# Tuning a nanobody against a four-helix bundle

The target is a four-helix bundle protein from Gemmatimonadota, possibly one domain of it: MGDFRKLVAWQEAKRLAVLSRDAISTLPRDEAFALGAQWRRAAYSVSLNIAEGATQSSPRQFRRYLEIAKGSLDELQGVLELAEALGYVSGTRLSELRLARTHCARLVTGLTRRIAALSGNASPRNASSGNR

The starting binder is a nanobody: QWQLVESGGGLVQAGGSLRLSCTASGFTVSGFFFGWYRQTAGNEREWVAFITSIDNTSYADSVKGRFTISRDNAKNTVYLQMNSLKPEDTAVYYCATFDERSLDDKVYWGQGTPVTVSS

Predicted starting complex, target first:
């Protein structure tokens, strides 16, 4: 049995968590339990849910955990936009955070879709049939 | 270009064993997710077994303890070892795959290999 730490999606989620921790440490003190707390919760949730899903075994359960991770990645997009608007992050740090979040979101979304296609549908998936 | 070919199906008596093979061409099986699925006439495909790109394995409750999925990189093949077969295991068996690192949503399917388990 393999190790979730070898999953590419998990590795990118870990990188996003580290970048997030570093950025959160530079927030004003009064944000530690406000924006900082929301940011930390969302960032850690991504990697933790990928890891949990990978150990659950069934494709359906794996997909459910990936959907939770995707929701947290969507929240982080809003967190980064707000952090920029409030002047807390900019420049190279913001660019790295956006790239890591976007890359992780694409990996998680693609994995979720392909696992869903494998999880009991009657035929090979037709990706063009509506909202995804 | 990319192909999956299932083989090893056939007729077997209840309690018997079969090993199904899914051989890939055009790509190596290492680093890919694979699943085995089965379908009876008039029903949707049912998931049977799954192996991740990192060799985590999982099974449907109906086959757990009887079926084993495995990967052989040297033969570029994924197997389904089916033991203690029951008539309700009768189906056409398919393998399917995708690459974890791909950003598209494509899943590749084999054409299937029929298995009949007689009582």
């Amino acid at each position: 049995m393999g190790d979730f730490r070898k999953l590419v999606a998990w590795q990118e989620a870990k990188r996003l968590a580290v970048l997030s921790r570093d950025a959160i440490s530079t927030l004003p003190r009064d944000e530690a339990f406000a924006l900082g707390a929301q940011w930390r919760r969302a960032a850690y949730s991504v990697s933790l849910n990928i890891a949990e899903g990978a150990t659950q075994s069934s494709p359906r359960q794996f997909r459910r955990y990936l959907e939770i991770a995707k929701g947290s990645l969507d929240e982080l997009q809003g967190v980064l936009e707000l952090a920029e608007a409030l002047g807390y992050v900019s420049g190279t740090r913001l660019s790295e955070l956006r790239l890591a979040r976007t890359h992780c979101a694409r990996l998680v979304t693609g994995l979720t879709r392909r696992i869903a296609a494998l999880s009991g549908n009657a035929s090979p998936r037709n990706a063009s049939s509506g909202n995804r | 270009q990319w192909q999956l070919v299932e083989s090893g199906g056939g007729l077997v008596q209840a309690g018997g064993s079969l090993r199904l093979s899914c051989t890939a061409s055009g790509f190596t099986v290492s680093g890919f997710f694979f699943g085995w699925y089965r379908q009876t006439a008039g029903n949707e495909r049912e998931w049977v077994a799954f192996i991740t790109s990192i060799d985590n394995t999982s099974y449907a409750d109906s086959v757990k303890g009887r079926f084993t999925i495995s990967r052989d990189n040297a033969k570029n093949t994924v197997y389904l070892q089916m033991n203690s077969l029951k008539p309700e295991d009768t189906a056409v068996y398919y393998c399917a795959t995708f690459d974890e690192r791909s950003l598209d949503d494509k899943v590749y399917w084999g054409q299937g290999t029929p298995v009949t388990v007689s009582s």

The site is largely helical. Target Leu111, Ile115 and Leu118 form a hydrophobic patch beside Arg114, and the binder's third variable loop, CDR3, lies across it and reaches target Leu7 and Val8. CDR1 and CDR2 meet the target around Phe62, Pro59 and the N-terminus. Numbering is sequential along each chain, with no antibody scheme.

All structures and effects here come from a computer model's assessment of the interface, not from measurement. Each variant is built on and compared with the best design so far, called the reference.

## CDR3 and the hydrophobic patch

Binder Asp104, which holds target Arg114 through a salt bridge and a backbone hydrogen bond, changes to Glu. The substitution appears detrimental to predicted binding, and the variant has no reliable placement on the target. Since the charge is unchanged, the extra methylene may spoil the geometry.

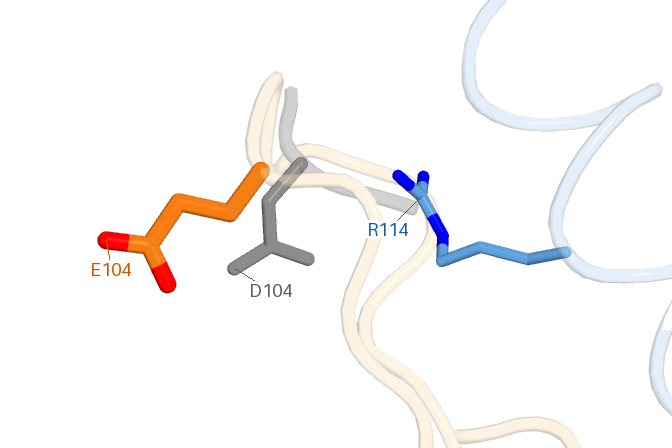
Binder Asp104 to Glu beside target Arg114, with the old side chain gray, the new one orange and the target blue. In every panel, a dashed line is a polar contact in that particular model; the text counts only contacts that most of the models share.

Next is binder Glu100 to Leu. The glutamate rests against target Leu7 and Val8 and hydrogen-bonds to the backbone of Val8 and Ala9. Versus the reference, this variant is predicted to be the weaker binder, and its position is uncertain. Leucine's side chain cannot hydrogen-bond, which may matter even among greasy neighbours.

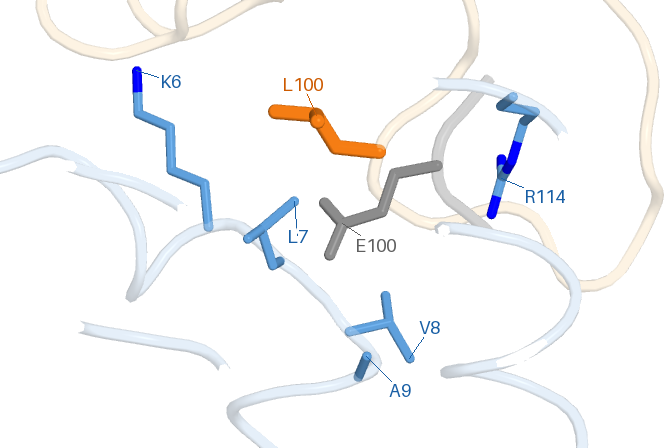
Binder Glu100 to Leu, with target Lys6, Leu7, Val8, Ala9 and Arg114.

Binder Phe33 sits against target Phe62 and Leu111. With Phe33 to Arg, the complex is expected to form less readily. No dependable arrangement emerges, plausibly because a charge is costly to bury between hydrophobic side chains.

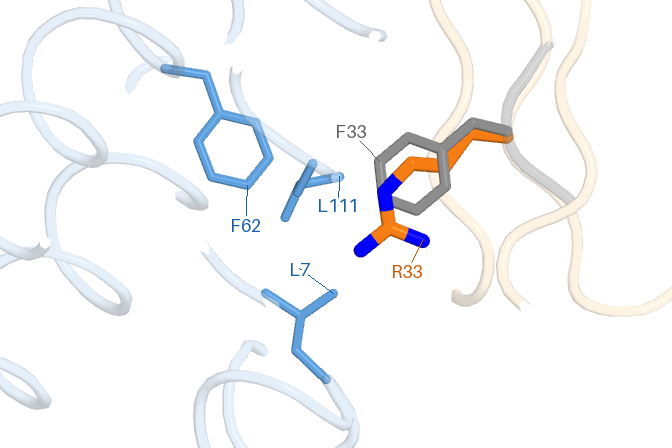
Binder Phe33 to Arg, laid onto the earlier design's pose, with target Leu7, Phe62 and Leu111.

## Around CDR1 and CDR2

One variant pairs binder Phe32 to Ser with Asn56 to Ser. Phe32 has no lasting target contact, while Asn56 hydrogen-bonds to the backbone of target Gly2 and Ala54. The pair appears inconsequential for predicted binding, so the starting design remains the reference. Ser56 only grazes target Ala54 and Gln56, and binder Asp104 loses its backbone bond to target Arg114. These bonds may be dispensable, or the two substitutions may offset each other.

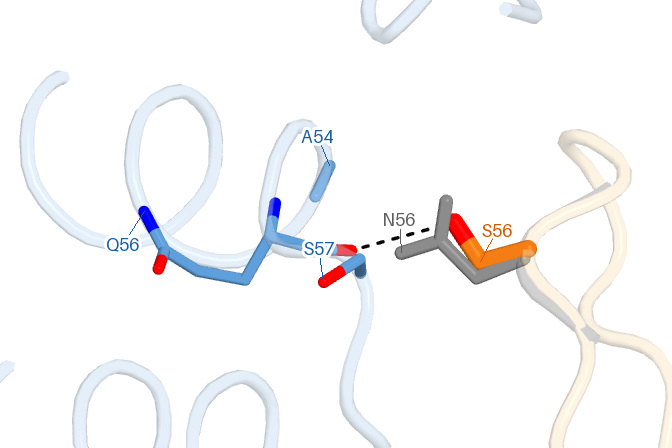
Binder Asn56 to Ser, with the old binder laid onto the new pose, near target Ala54, Gln56 and Ser57.

Binder Gly31, which has no consistent partner on the target, changes to Asn. This variant is predicted to be the stronger binder and becomes the reference. Asn31 just brushes target Val8, so the gain may owe more to restraining a flexible loop than to direct contact.

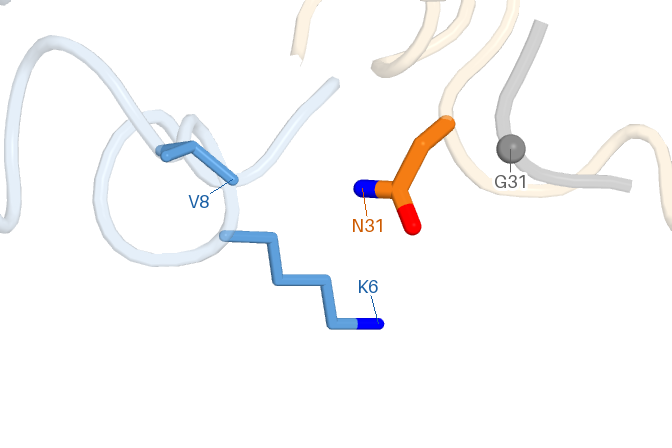
Binder Gly31 to Asn, near target Lys6 and Val8.

On this background, binder Phe32, which does not engage the target, changes to Asn. The complex is expected to form less readily. The variant cannot be placed with confidence, leaving no contacts to explain why.

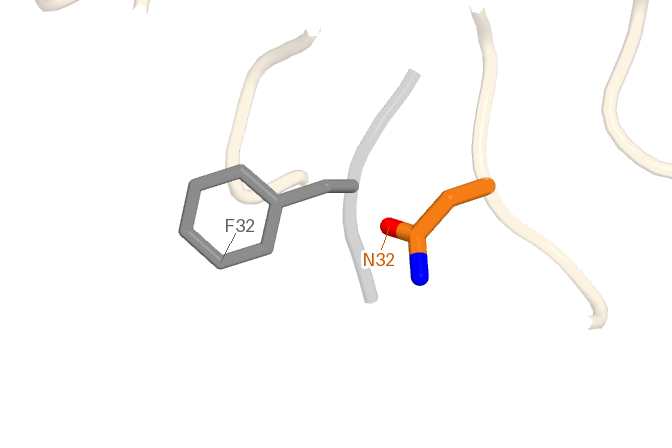
Binder Phe32 to Asn, with no target residue close enough to draw.

Val29 to Ile alters another binder residue without a regular target contact. It appears beneficial to predicted binding and is carried forward. Ile29 also stays off the target, but binder Leu103 now meets target His103. The extra methyl group may adjust packing within the nanobody.

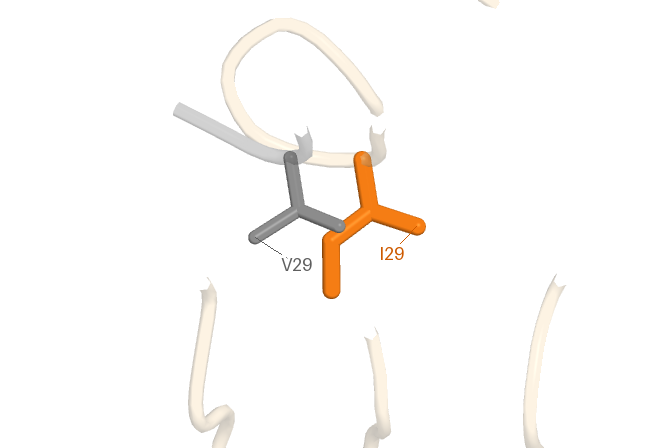
Binder Val29 to Ile, with no target residue within drawing range.

Binder Ser30, likewise without a stable target contact, changes to Lys. Versus the reference, this variant is modelled as the weaker binder. Lys30 finds no partner either, so contacts do not account for the result.

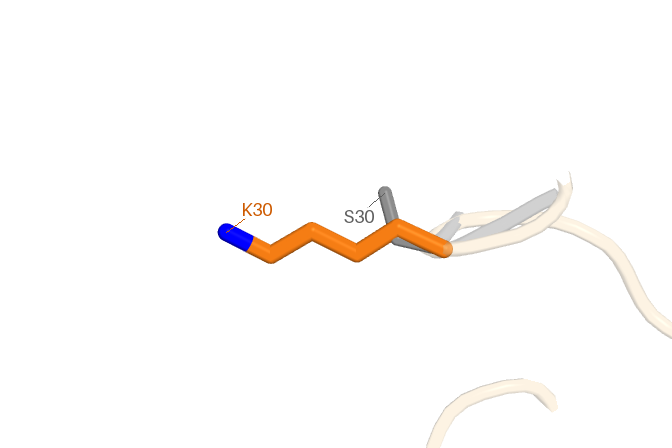
Binder Ser30 to Lys, with no target residue near enough to show.

## The bases of CDR3 and CDR1

Binder Phe98 nestles among target Leu111, Arg114, Ile115 and Leu118. With Phe98 to Leu, the complex is predicted to form less readily. Leucine keeps the other partners but loses target Leu111. Elsewhere, binder Leu103 leaves target His103, and binder Ser58 gains a hydrogen bond to the backbone of target Ser57. The larger ring probably spans this patch more fully.

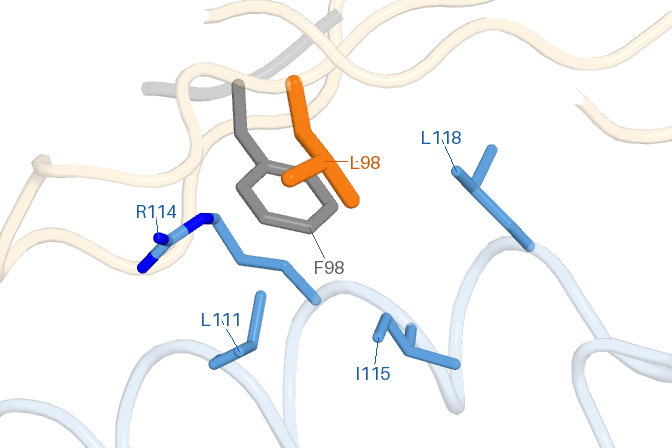
Binder Phe98 to Leu among target Leu111, Arg114, Ile115 and Leu118.

Binder Phe32 to Asn comes up again, now with Ile29 present and Phe32 still making no firm target contact. It appears beneficial to predicted binding and joins the reference. Asn32 does not engage the target, and binder Leu103 loses target His103, so contacts offer no explanation. Only position 29 differs from the earlier attempt, which suggests that these CDR1 residues influence each other, although variability in the prediction could contribute.

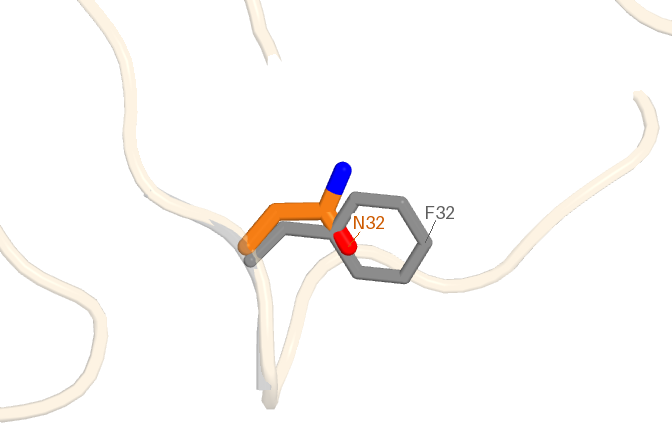
Binder Phe32 to Asn, again with no target residue close enough to draw.

## CDR3 and its CDR1 neighbours

Binder Leu103, which lies against target Arg106 and Leu107, changes to Trp. This variant is predicted to bind far more weakly than the reference. Tryptophan touches target His103 and Arg106 but gives up Leu107, suggesting that the broad ring cannot settle where leucine fits.

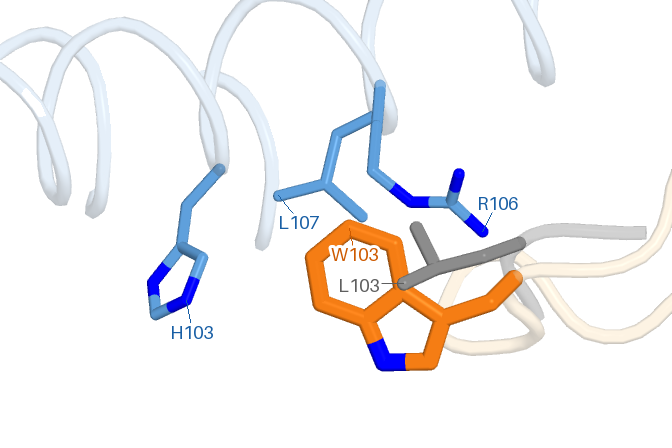
Binder Leu103 to Trp, with target His103, Arg106 and Leu107.

Binder Thr97 only skims target Leu118. With Thr97 to Pro, the complex is expected to form much less readily, and no trustworthy pose results. Proline restricts the backbone and removes its amide hydrogen, which may distort the strand that presents binder Phe98.

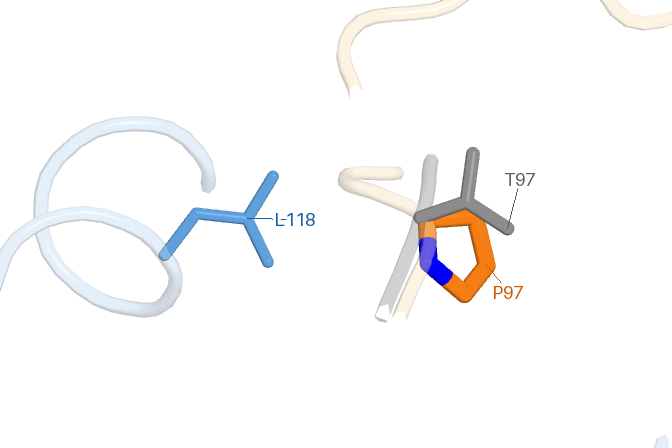
Binder Thr97 to Pro, laid onto the earlier design's pose, near target Leu118.

Binder Asn31 to His and Ser102 to Asp come together. Asn31 lightly touches target Val8, and the backbone of Ser102 hydrogen-bonds to target Arg114. The pair appears beneficial to predicted binding, and both are kept.

His31 grazes target Lys6 and Val8, while Asp102 retains the backbone bond. Binder Trp2 and Leu103 pick up target Arg132 and His103 respectively, and binder Ile54 loses target Lys6. An added negative charge may suit this arginine-rich surface, but neither substitution can be credited alone.

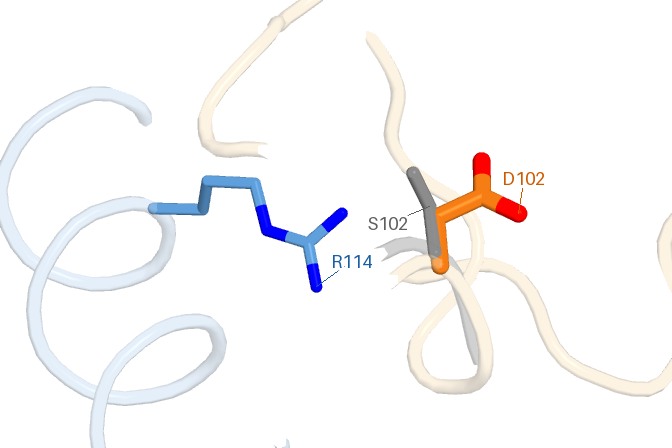
Binder Ser102 to Asp beside target Arg114.

Binder Phe34, in marginal contact with target Leu118, changes to Val. Versus the reference, this variant is computed to be a much weaker binder. Val34 has no lasting target contact, and binder Trp2 loses target Arg132. Binder Tyr37 and Glu100 gain bonds to the target backbone at Ser119 and Ala9, and binder Trp47 meets target Pro59. These shifts hardly explain so large a drop; the ring more likely supports the nanobody's own structure.

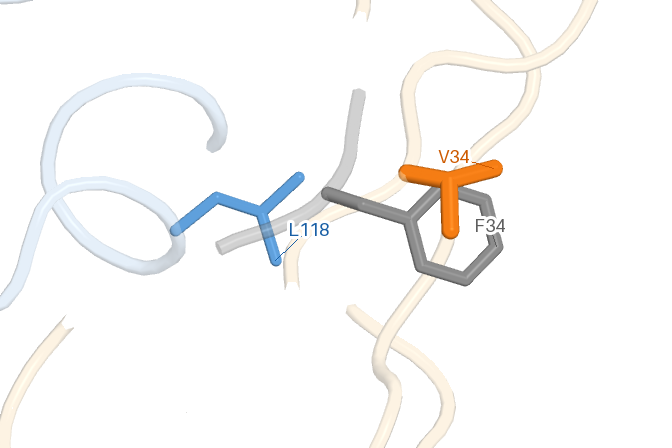
Binder Phe34 to Val near target Leu118.

Binder Asp102 bonds to target Arg114 through its backbone. With Asp102 to Gly, the complex is predicted to form less readily. That bond survives and binder Asp105 reaches target Arg113, but binder Asp104 loses its salt bridge to target Arg114. Binder Trp2 and Leu103 also part from target Arg132 and His103. A looser loop, the missing charge or both could be responsible.

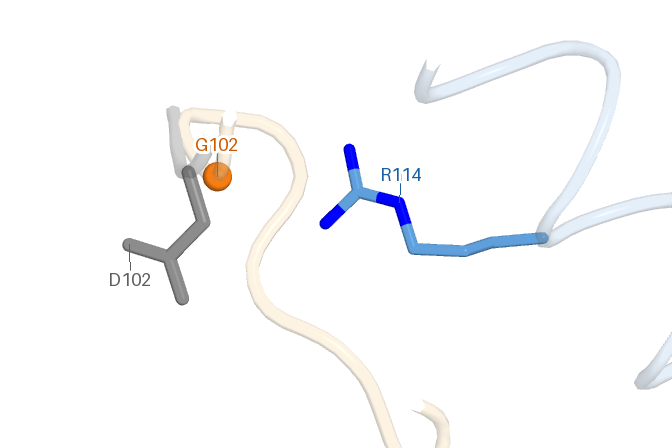
Binder Asp102 to Gly beside target Arg114.

Binder Arg101, which leans on target Val8, changes to Glu. The substitution appears strongly detrimental to predicted binding. Glu101 still touches target Val8, while binder His31 settles against target Lys6 and binder Glu100 bonds to the backbone of target Ala9. However, binder Tyr37 loses its hydrogen bond to target Leu118, and binder Phe98 and Trp2 lose target Ile115 and Arg132. Another acid in an already acidic loop may reshape it through repulsion.

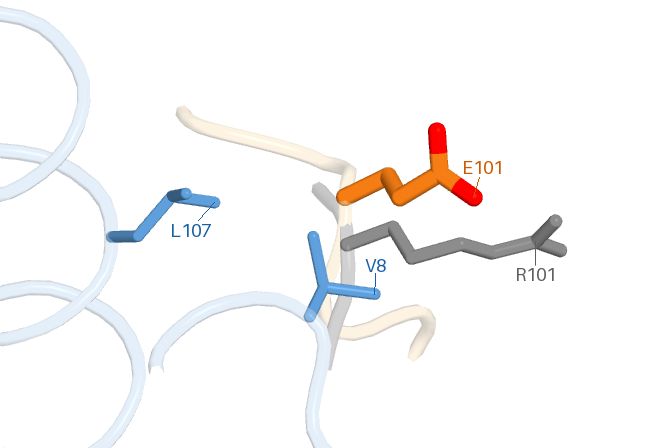
Binder Arg101 to Glu, with target Val8 and Leu107.

## CDR2 beside target Pro59

Binder Phe50, which contacts target Pro59, Ile115 and Leu118, changes to Leu. The variant is predicted to be about as good a binder as the reference, which stays in place. Leu50 keeps target Pro59 and Leu118 but misses Ile115.

Binder Trp47 trades target Gly120 for Pro59, and binder Ile54 loses its backbone bond to target Gly2. Meanwhile, binder Asp102 gains a salt bridge to target Arg132, and binder Trp109 a backbone bond to target Ser128. A smaller hydrophobic residue seems adequate here, perhaps because other contacts compensate.

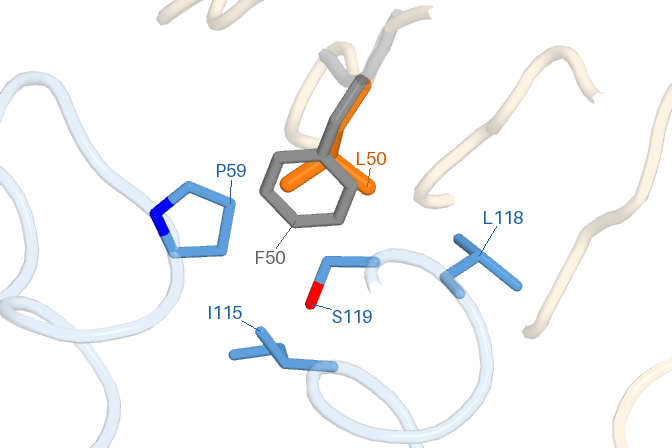
Binder Phe50 to Leu, with target Pro59, Ile115, Leu118 and Ser119.

## The whole interface

The best design carries Val29 to Ile, Gly31 to His, Phe32 to Asn and Ser102 to Asp. Its interface is confidently modelled, and its predicted binding is far better than that of the starting nanobody.

Its sequence is: QWQLVESGGGLVQAGGSLRLSCTASGFTISHNFFGWYRQTAGNEREWVAFITSIDNTSYADSVKGRFTISRDNAKNTVYLQMNSLKPEDTAVYYCATFDERDLDDKVYWGQGTPVTVSS

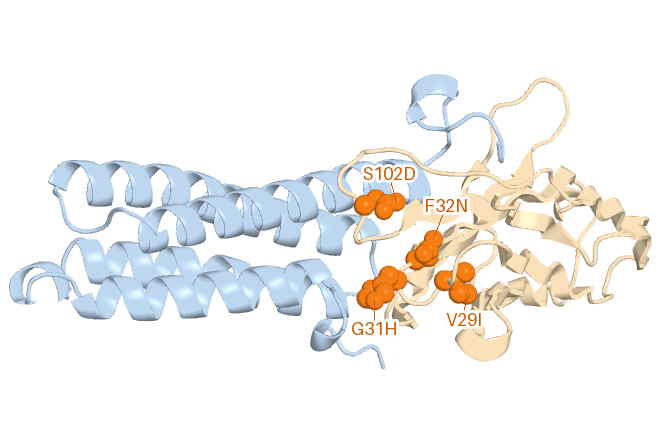
The final complex, with the target pale blue, the binder pale orange and the side chains that differ from the start as orange spheres.

The predictions favor a binder that covers the target's hydrophobic patch with aromatic rings at binder positions 33 and 98, while position 50 accepts either Phe or Leu. Binder Leu103 suits the surface at target Leu107, and binder Glu100 supplies hydrogen bonding to the target backbone at Val8. Target Arg114 is held by backbone bonds from binder positions 99, 102 and 104, plus a salt bridge from the short acid Asp104.

They also favor binder Asp102 together with His31, and Ile29 with Asn32, even though those CDR1 residues have little or no direct contact. The binder changes they disfavor are a positive charge at 30 or 33, proline at 97, leucine at 98 or 100, charge reversal at Arg101, glycine at 102, a bulky ring at 103, a longer acid at 104 and a small side chain in place of Phe34.